The target is a DUF2913 domain-containing protein from Enterobacterales.

Target sequence: MLDKTESVTTENTTSALSHLAFCALAALGLARQDGMAGTQYAENLFLIRWLATAQKQKRFPKSVAVDINWLLERGRKHGAAGKLRQHLDSLWRSCSGNLAAQSDLFRLTYASETLKDQGWDNYVMDAHEWKSGVTLTPSLNNGFYVEKTALNAAFTQDGRHLHPVPFRIIGDTVAFIRVMTEYGLNARLVDSTPDHHTVALEPAKHCSLPNR

Starting minibinder sequence: SSAGQFINKFLRLFFYLRSNGSRSNKEEKKEAAEELKELVEEMIESEGAEFLLELIDLIPAFREEIKKA

Folding the sequences together gives this model.
């Protein structure tokens, strides 16, 4: 019978799972920067070693011990076919901003940088510029535009998405929505004019954990 | 939580600094860069340098902005 003094809320367990996944993915990224873990086989072996070390050192709460065991068993039994990185990525994407690095604002920042790596321009406009319209700042590239005050007001101090925030899009609006959705943001096309499309980012839903 | 507030204030400044702006935004961008520098120093004192290393790996452009600070 479990002791009630050790019970953990669903929110605390989600936060611990998000932290586990973030740390594992960050460690993998550092290893890749050093020229390690470059093949699927080497990646799997790195993650097994990392998870085993984290387990031995009791680096994470008891609430995620079952998940660490599950990942280790899967990686050891199936090798690269166990898809450890993909499972960790799914855990990280499934959990809402329980860690500051996984807040809704962090997800937006990451999505924004992904679009910029794809050649998109990002503009943060003041109220005057927003009223005047995106045609006053034309771009030959795909672009996404947001009003500064609306952006800042849409997120709480801990980075949770509170209010819809409209983005004006010039260019491949479908790609914009796809990238935002891939980072766990709710993007919805709400209006189109000859000058631009408007896509609203709406508050994210709670994370669901399939293996608990 | 103070740690969560540090990170999200960093993200707001970073997002703004990484955006394209009008020519009238030069002073505002300068002020934001100074705020980012002060915030990084506070984060290191409060949360340690390891916290920043985790952020740098996820978004390569973070490294560039932190070096400027």
């Amino acid at each position: 019978m479990l002791d009630k003094t050790e019970s953990v809320t669903t929110e605390n367990t989600t936060s611990a799972l998000s932290h586990l996944a973030f740390c594992a993915l960050a460690a993998l990224g550092l290893a890749r920067q050093d020229g390690m873990a470059g093949t699927q086989y080497a990646e799997n072996l790195f993650l097994i070693r990392w998870l085993a070390t984290a387990q031995k050192q009791k680096r994470f709460p008891k609430s995620v011990a079952v998940d660490i065991n599950w990942l280790l068993e899967r990686g050891r039994k199936h090798g690269a076919a166990g898809k450890l990185r993909q499972h960790l990525d799914s855990l990280w994407r499934s959990c809402s901003g329980n860690l500051a690095a996984q807040s809704d604002l962090f997800r937006l920042t990451y999505a924004s940088e992904t679009l910029k790596d794809q050649g998109w321009d990002n503009y943060v406009m003041d109220a005057h510029e927003w009223k005047s319209g995106v045609t006053l700042t034309p771009s030959l590239n795909n672009g996404f535009y947001v009003e500064k005050t609306a952006l800042n007001a849409a997120f709480t101090q801990d980075g949770r998405h509170l209010h819809p925030v409209p983005f004006r899009i010039i260019g491949d609006t479908v790609a914009f929505i796809r990238v935002m959705t891939e980072y766990g943001l709710n993007a919805r096309l709400v209006d189109s004019t000859p000058d631009h499309h408007t896509v609203a980012l709406e508050p994210a839903k709670h994370c669901s954990l399939p293996n608990r | 939580s103070s740690a969560g507030q540090f990170i999200n204030k960093f993200l707001r400044l970073f997002f703004y600094l990484r955006s394209n702006g009008s020519r009238s935004n030069k002073e505002e961008k300068k002020e934001a860069a100074e705020e980012l520098k002060e915030l990084v120093e506070e984060m290191i004192e409060s949360e340690g340098a390891e916290f920043l290393l985790e952020l740098i790996d996820l978004i390569p452009a973070f490294r560039e902005e932190i070096k400027k600070a």

Every structure and every effect on binding described here comes from computation, and none has been measured.

## Leu58Glu

We begin in the binder's third helix, where Leu58 lies against the target's Phe106 and its backbone hydrogen bonds to the target's Tyr110. We replace it with glutamate.

Predicted affinity falls, so the starting design remains the incumbent, our best so far. Glu58 still meets Phe106, but the hydrogen bond is gone and the binder shifts. A carboxylate is probably a poor partner for this aromatic surface.

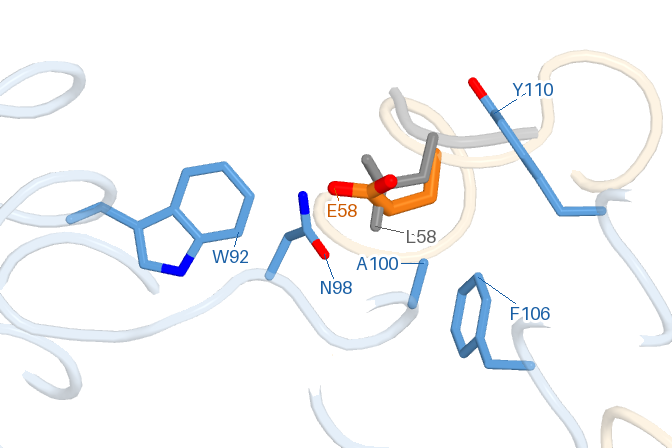
Leu58Glu near the target's Phe106 and Tyr110, with the old side chain gray, the new one orange and target residues blue. Each close-up shows one of several predicted models, with close polar atoms joined by dashes; the discussion ignores those that don't recur across predictions.

## Leu11His + Arg12Lys + Glu54Arg

In the binder's first helix, Leu11 nestles against the target's Leu105, Phe106 and Thr109, while Arg12 hydrogen bonds to the target backbone at Asn152, Phe155 and Thr156. Glu54, in the third helix, has no lasting contact.

This mutant ranks far lower, and the model cannot place it reliably. Histidine brings polarity to a greasy patch, and lysine lacks arginine's spread of hydrogen bond donors. Either could matter, but we cannot separate the three mutations.

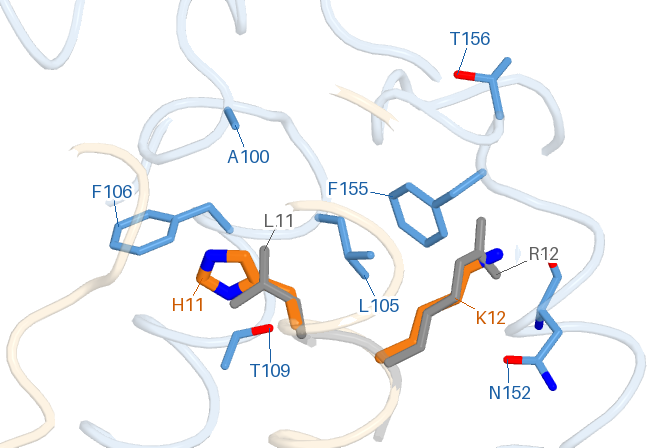
Leu11His and Arg12Lys overlaid on the earlier pose, with the target's Leu105, Phe106, Thr109, Asn152, Phe155 and Thr156.

## Leu11Tyr + Phe15Ser + Asn20Tyr

Here Leu11 changes along with two other binder residues. Phe15, one turn along, sits among the target's Leu108, Ser112, Asn122, Val124 and Leu151. Asn20, in the following loop, hydrogen bonds to the backbone of the target's Asn122 and rests on Tyr123.

The combination is computed to be highly unfavorable, with no trustworthy pose. Serine would leave Phe15's largely hydrophobic pocket nearly empty, which makes it a suspect, though it is never tried alone.

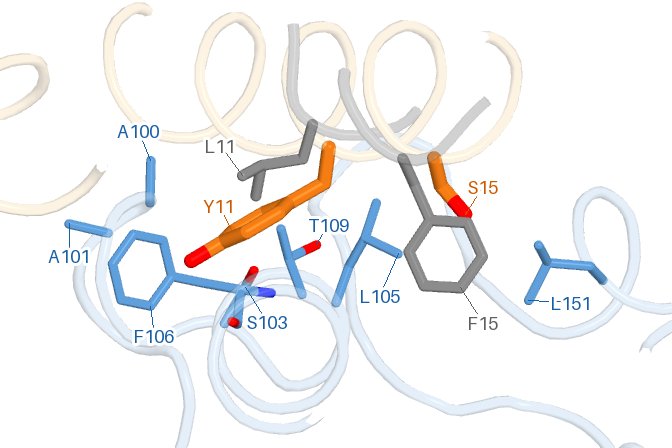
Phe15Ser and Leu11Tyr overlaid on the earlier pose, near the target's Leu105, Phe106, Thr109 and Leu151.

## Phe15Tyr + Asp57Glu + Leu58Phe

Now the binder's Phe15 gains a hydroxyl in that same pocket. Asp57, which has no steady partner, grows longer, and Leu58, against the target's Phe106, becomes aromatic.

The ranking hardly moves, and the incumbent stays. Tyr15 keeps the pocket contacts and adds a hydrogen bond to the target's Asn122, while Glu57 remains unengaged. The pose shifts, Phe58 only grazes Phe106, and the binder's Ile59 loses the target's Tyr110. Gains and losses may be cancelling.

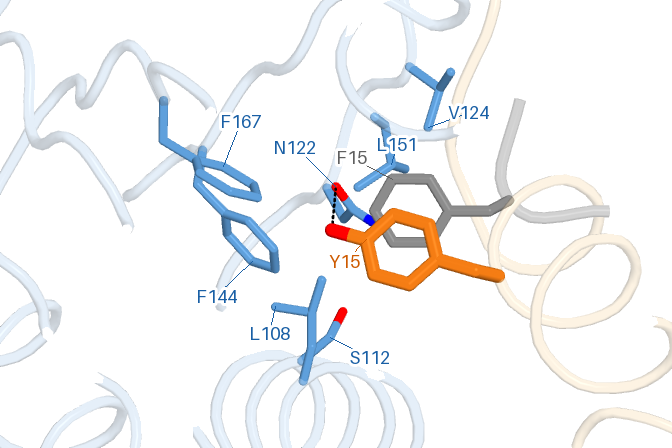
Phe15Tyr among the target's Leu108, Ser112, Asn122, Val124 and Leu151.

## Leu11Gln

This time the binder's Leu11 changes alone, at its seat on the target's Leu105, Phe106 and Thr109.

Predicted affinity falls steeply, and no dependable pose emerges. Glutamine is not much larger than leucine, so the likely problem is chemistry: burying its amide here would cost hydrogen bonds to water with little in return.

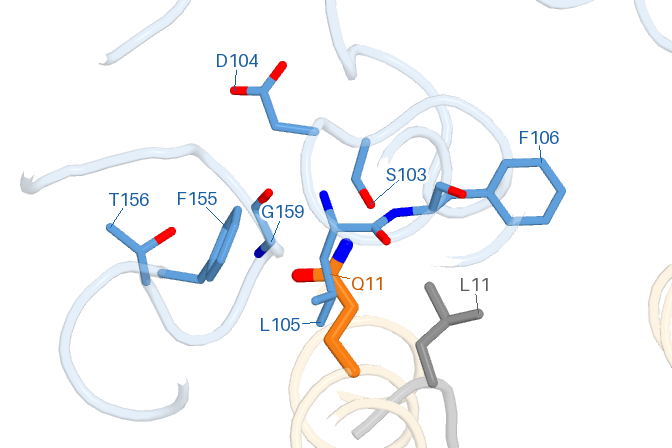
Leu11Gln overlaid on the earlier pose, near the target's Leu105 and Phe106.

## Leu11Tyr

We stay on those three target residues and replace the binder's Leu11 with tyrosine.

The mutant ranks level with the incumbent and is set aside. Tyr11 holds Leu105 and Phe106 but not Thr109, the pose shifts, and the binder's Ile59 leaves the target's Tyr110. A ring apparently supplies the nonpolar surface that glutamine cannot. This mutation alone therefore does not account for the result of Leu11Tyr + Phe15Ser + Asn20Tyr.

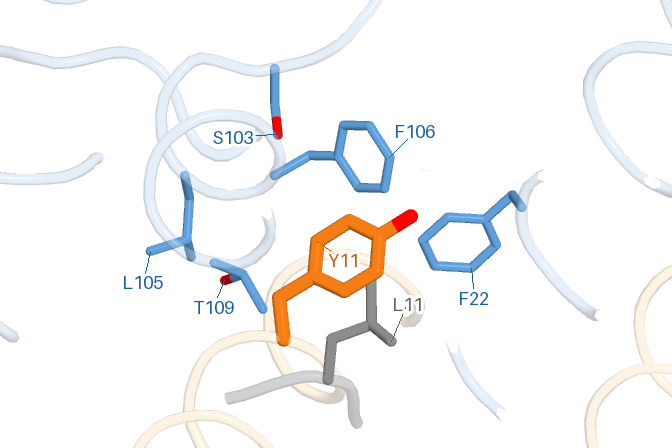
Leu11Tyr with the target's Leu105, Phe106 and Thr109, the old binder overlaid on the new pose.

## Asp57Ser

Asp57, in the binder's third helix, has no consistent contact with the target. Serine shortens it and removes its charge.

Predicted affinity is essentially unchanged, and we keep the incumbent. Ser57 brushes the target's Ala26, and the binder's Ile59 loses the target's Phe106. The charge at position 57 seems dispensable.

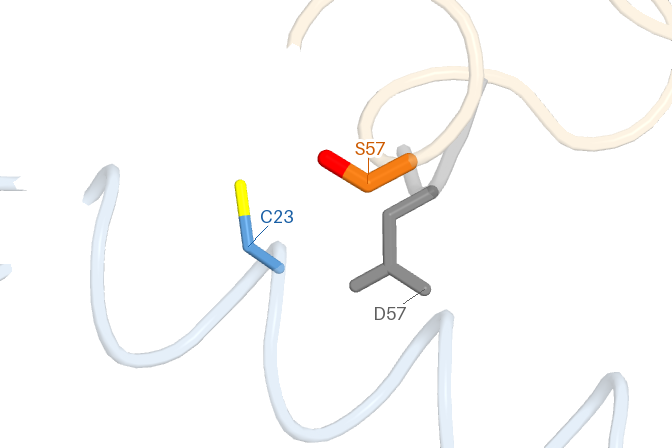
Asp57Ser near the target's Cys23, the old binder overlaid on the new pose.

## Asp57Gln

The same unpartnered binder aspartate now becomes a longer, neutral glutamine.

The mutation is computed to be neutral and is not kept. Gln57 finds no regular partner either, which suggests that this position lies outside the working interface.

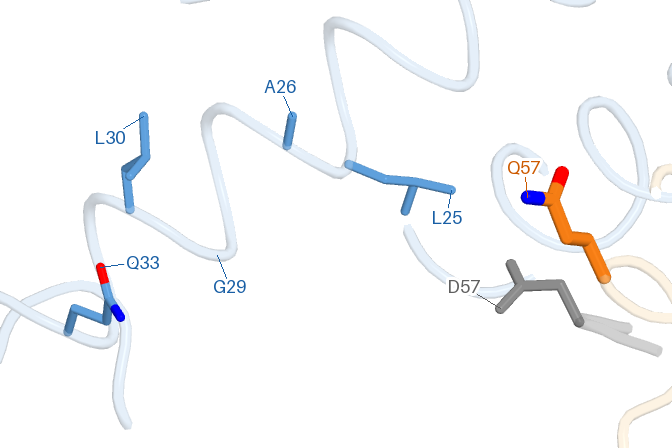
Asp57Gln with the target's Leu25, Ala26, Gly29, Leu30 and Gln33.

## Ala3Lys + Gly4Asn + Asn25Gln

At the start of the binder's first helix, Ala3 makes no steady contact and Gly4 skims the target's Ala100. In the second helix, Asn25 only just reaches the target's Val124.

This mutant ranks higher and becomes the incumbent, carrying all three mutations forward. Lys3 stays free, Asn4 brushes the target's Asp158, and Gln25 hydrogen bonds to the backbone of Val124. Glutamine's extra reach is a plausible explanation, but replacing glycine could also steady the first helix, and none of the three is isolated.

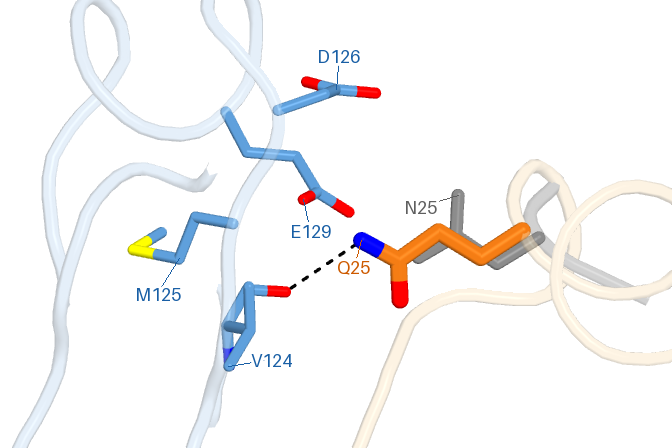
Asn25Gln beside the target's Val124, Met125, Asp126 and Glu129.

## Ile59Phe

Ile59 sits in the loop after the binder's third helix. In the current incumbent, it touches the target's Tyr110 and Glu113.

With phenylalanine, predicted affinity rises, and the mutant takes over as incumbent. Phe59 spans the target's Phe106, Thr109 and Tyr110. Elsewhere, the binder's Arg18 settles against Glu113, and its Asn8 leaves the target's Gly159. The broad ring probably covers this face of the target helix better than isoleucine does.

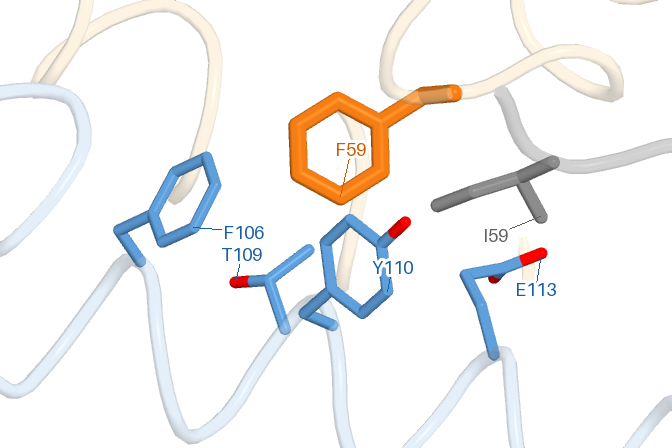
Ile59Phe with the target's Phe106, Thr109, Tyr110 and Glu113.

## Asn4Arg + Glu50Asp + Phe59Arg

The binder's Asn4 and its third-helix Glu50 have no stable contacts in the incumbent, whereas Phe59 covers the target's Phe106, Thr109 and Tyr110.

Together these mutations are computed to be unfavorable, and we drop them. Arg4 leans on the target's Asp158, and Asp50 stays free. Arg59 turns to the target's Glu113 and forms a salt bridge with its Asp117, while the binder's Phe62 moves onto Thr109 and Tyr110. The new contacts may not repay the loss of the ring at 59, although the other two mutations could contribute.

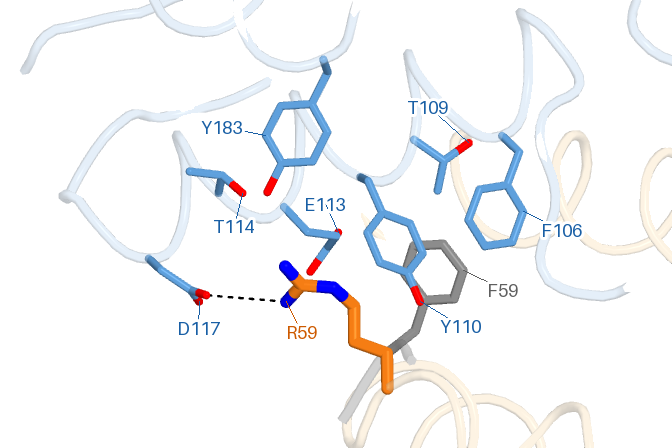
Phe59Arg with the target's Phe106, Thr109, Tyr110, Glu113 and Asp117.

## Leu58Tyr

We return to the binder's Leu58, which now contacts only the target's Phe106, and try tyrosine.

Predicted affinity rises, giving us a new incumbent. Tyr58 lies against the target's Asn98, Leu99, Phe106 and Tyr110, and hydrogen bonds to the backbone of Asn98. The ring probably supplies packing while the hydroxyl anchors it. Phenylalanine here made little contact, which fits that reading, though it came with other mutations and an earlier incumbent.

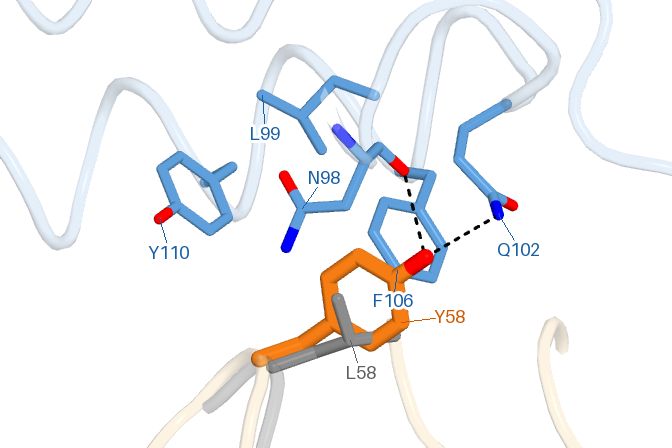
Leu58Tyr among the target's Asn98, Leu99, Gln102, Phe106 and Tyr110.

## Phe59Thr

Next door, the binder's Phe59 still rests on the target's Phe106, Thr109 and Tyr110. We substitute threonine.

The mutant ranks far lower, so phenylalanine stays. Thr59 keeps no steady hold on the target, the pose shifts, and the binder's Arg18 no longer packs against the target's Glu113. Threonine is presumably too short and too polar to cover this patch.

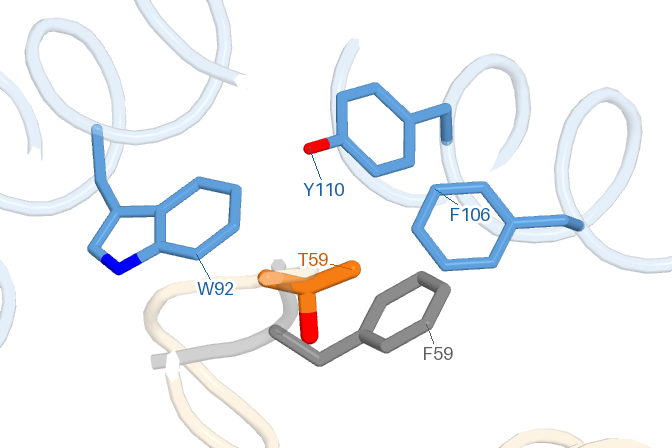
Phe59Thr near the target's Trp92, Phe106 and Tyr110, the old binder overlaid on the new pose.

## Asn20Lys

The binder's Asn20 pairs backbone to backbone with the target's Asn122, makes a further hydrogen bond to that backbone, and touches Tyr123.

Lysine leaves predicted affinity about where it was, and the incumbent stands. Lys20 keeps Tyr123, forms a salt bridge with the target's Asp121, and makes backbone hydrogen bonds with Asn122 and Val124. Main-chain pairing survives the swap, and the salt bridge may simply replace the bond that asparagine gives up.

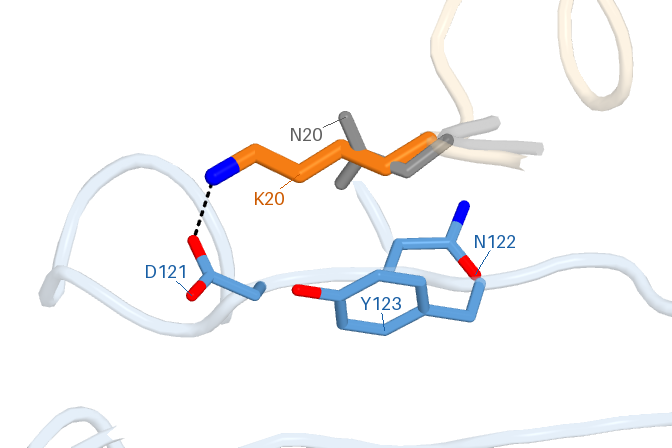
Asn20Lys beside the target's Asp121, Asn122 and Tyr123.

## Gln25Glu

The binder's Gln25 hydrogen bonds to the backbone of the target's Val124. Glutamate keeps its shape and adds a negative charge.

We see no clear change in rank, and glutamine stays. Glu25 loses the hydrogen bond and sits near the target's acidic Asp126 and Glu129. These contacts would suggest a penalty, so they do not explain the result. They also caution us against crediting Gln25's bond for the earlier gain.

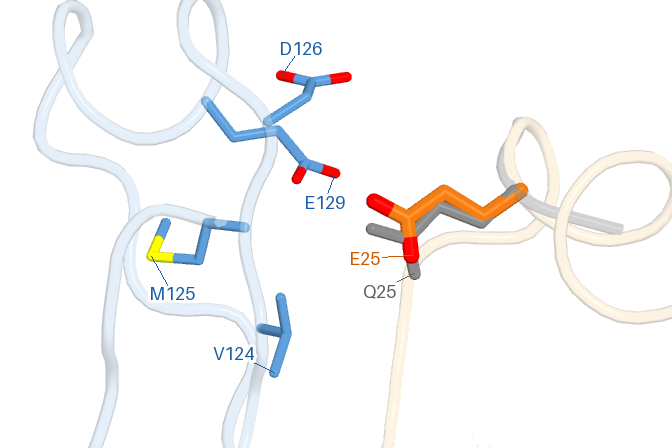
Gln25Glu near the target's Val124, Asp126 and Glu129.

## Ala61Lys

Ala61, in the binder's fourth helix, makes glancing contact with the target's Glu113. Lysine puts a positive charge there.

The effect is computed to be negligible, and the mutation is not kept. Lys61 itself only grazes Glu113, forming no salt bridge. The binder's Asp57 gains a salt bridge and a backbone hydrogen bond with the target's Arg93, without evident benefit.

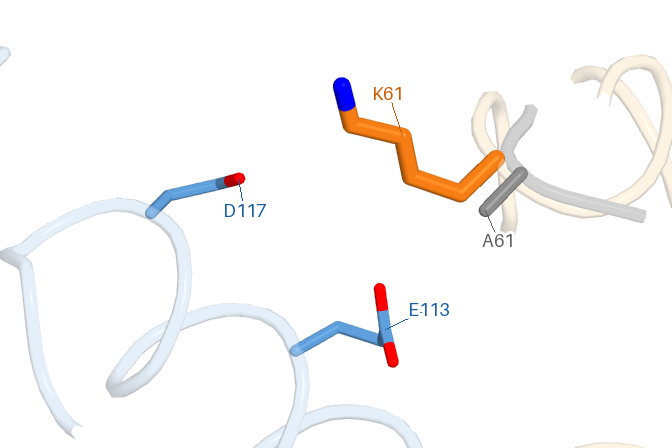
Ala61Lys near the target's Glu113 and Asp117.

## The design and its target

The best design carries Ala3Lys + Gly4Asn + Asn25Gln + Leu58Tyr + Ile59Phe. It ranks far higher than the start, and its interface is predicted with confidence.

Final sequence: SSKNQFINKFLRLFFYLRSNGSRSQKEEKKEAAEELKELVEEMIESEGAEFLLELIDYFPAFREEIKKA

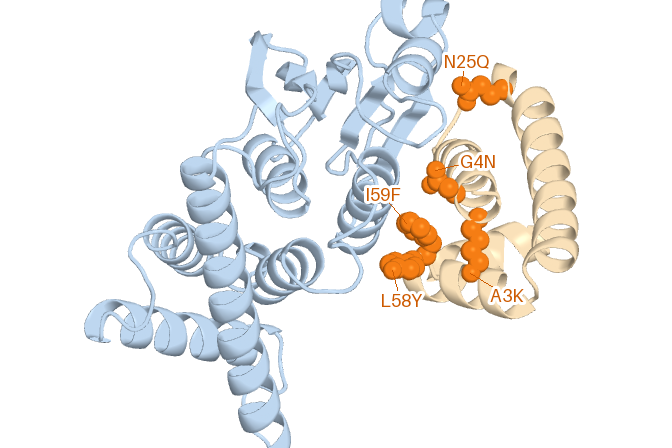
The final complex, with the target pale blue, the binder pale orange and side chains that differ from the start as orange spheres.

The predictions favor broad nonpolar coverage of the target helix bearing Leu105, Phe106, Thr109 and Tyr110. On the binder, that means leucine at 11, where tyrosine is also tolerated, tyrosine at 58 to reach the backbone of the target's Asn98, and phenylalanine at 59. Binder position 15 appears to need a ring against the target's Val124 and Leu151, though that evidence comes from combined mutations.

Around this core, the modelled binder uses Arg12 to hold the target backbone at Asn152, Phe155 and Thr156, and residue 20 to pair with the main chain of the target's Asn122. Its Arg18 and Glu28 form salt bridges with the target's Glu113 and Lys148, but were never varied. Binder positions 20, 25, 57 and 61 tolerate the single substitutions tried, and extra salt bridges at the rim bring no predicted gain.

Above all, the predictions argue against putting small polar, amide or charged side chains on the hydrophobic patch, as with Gln11, Glu58 and Thr59 in the binder.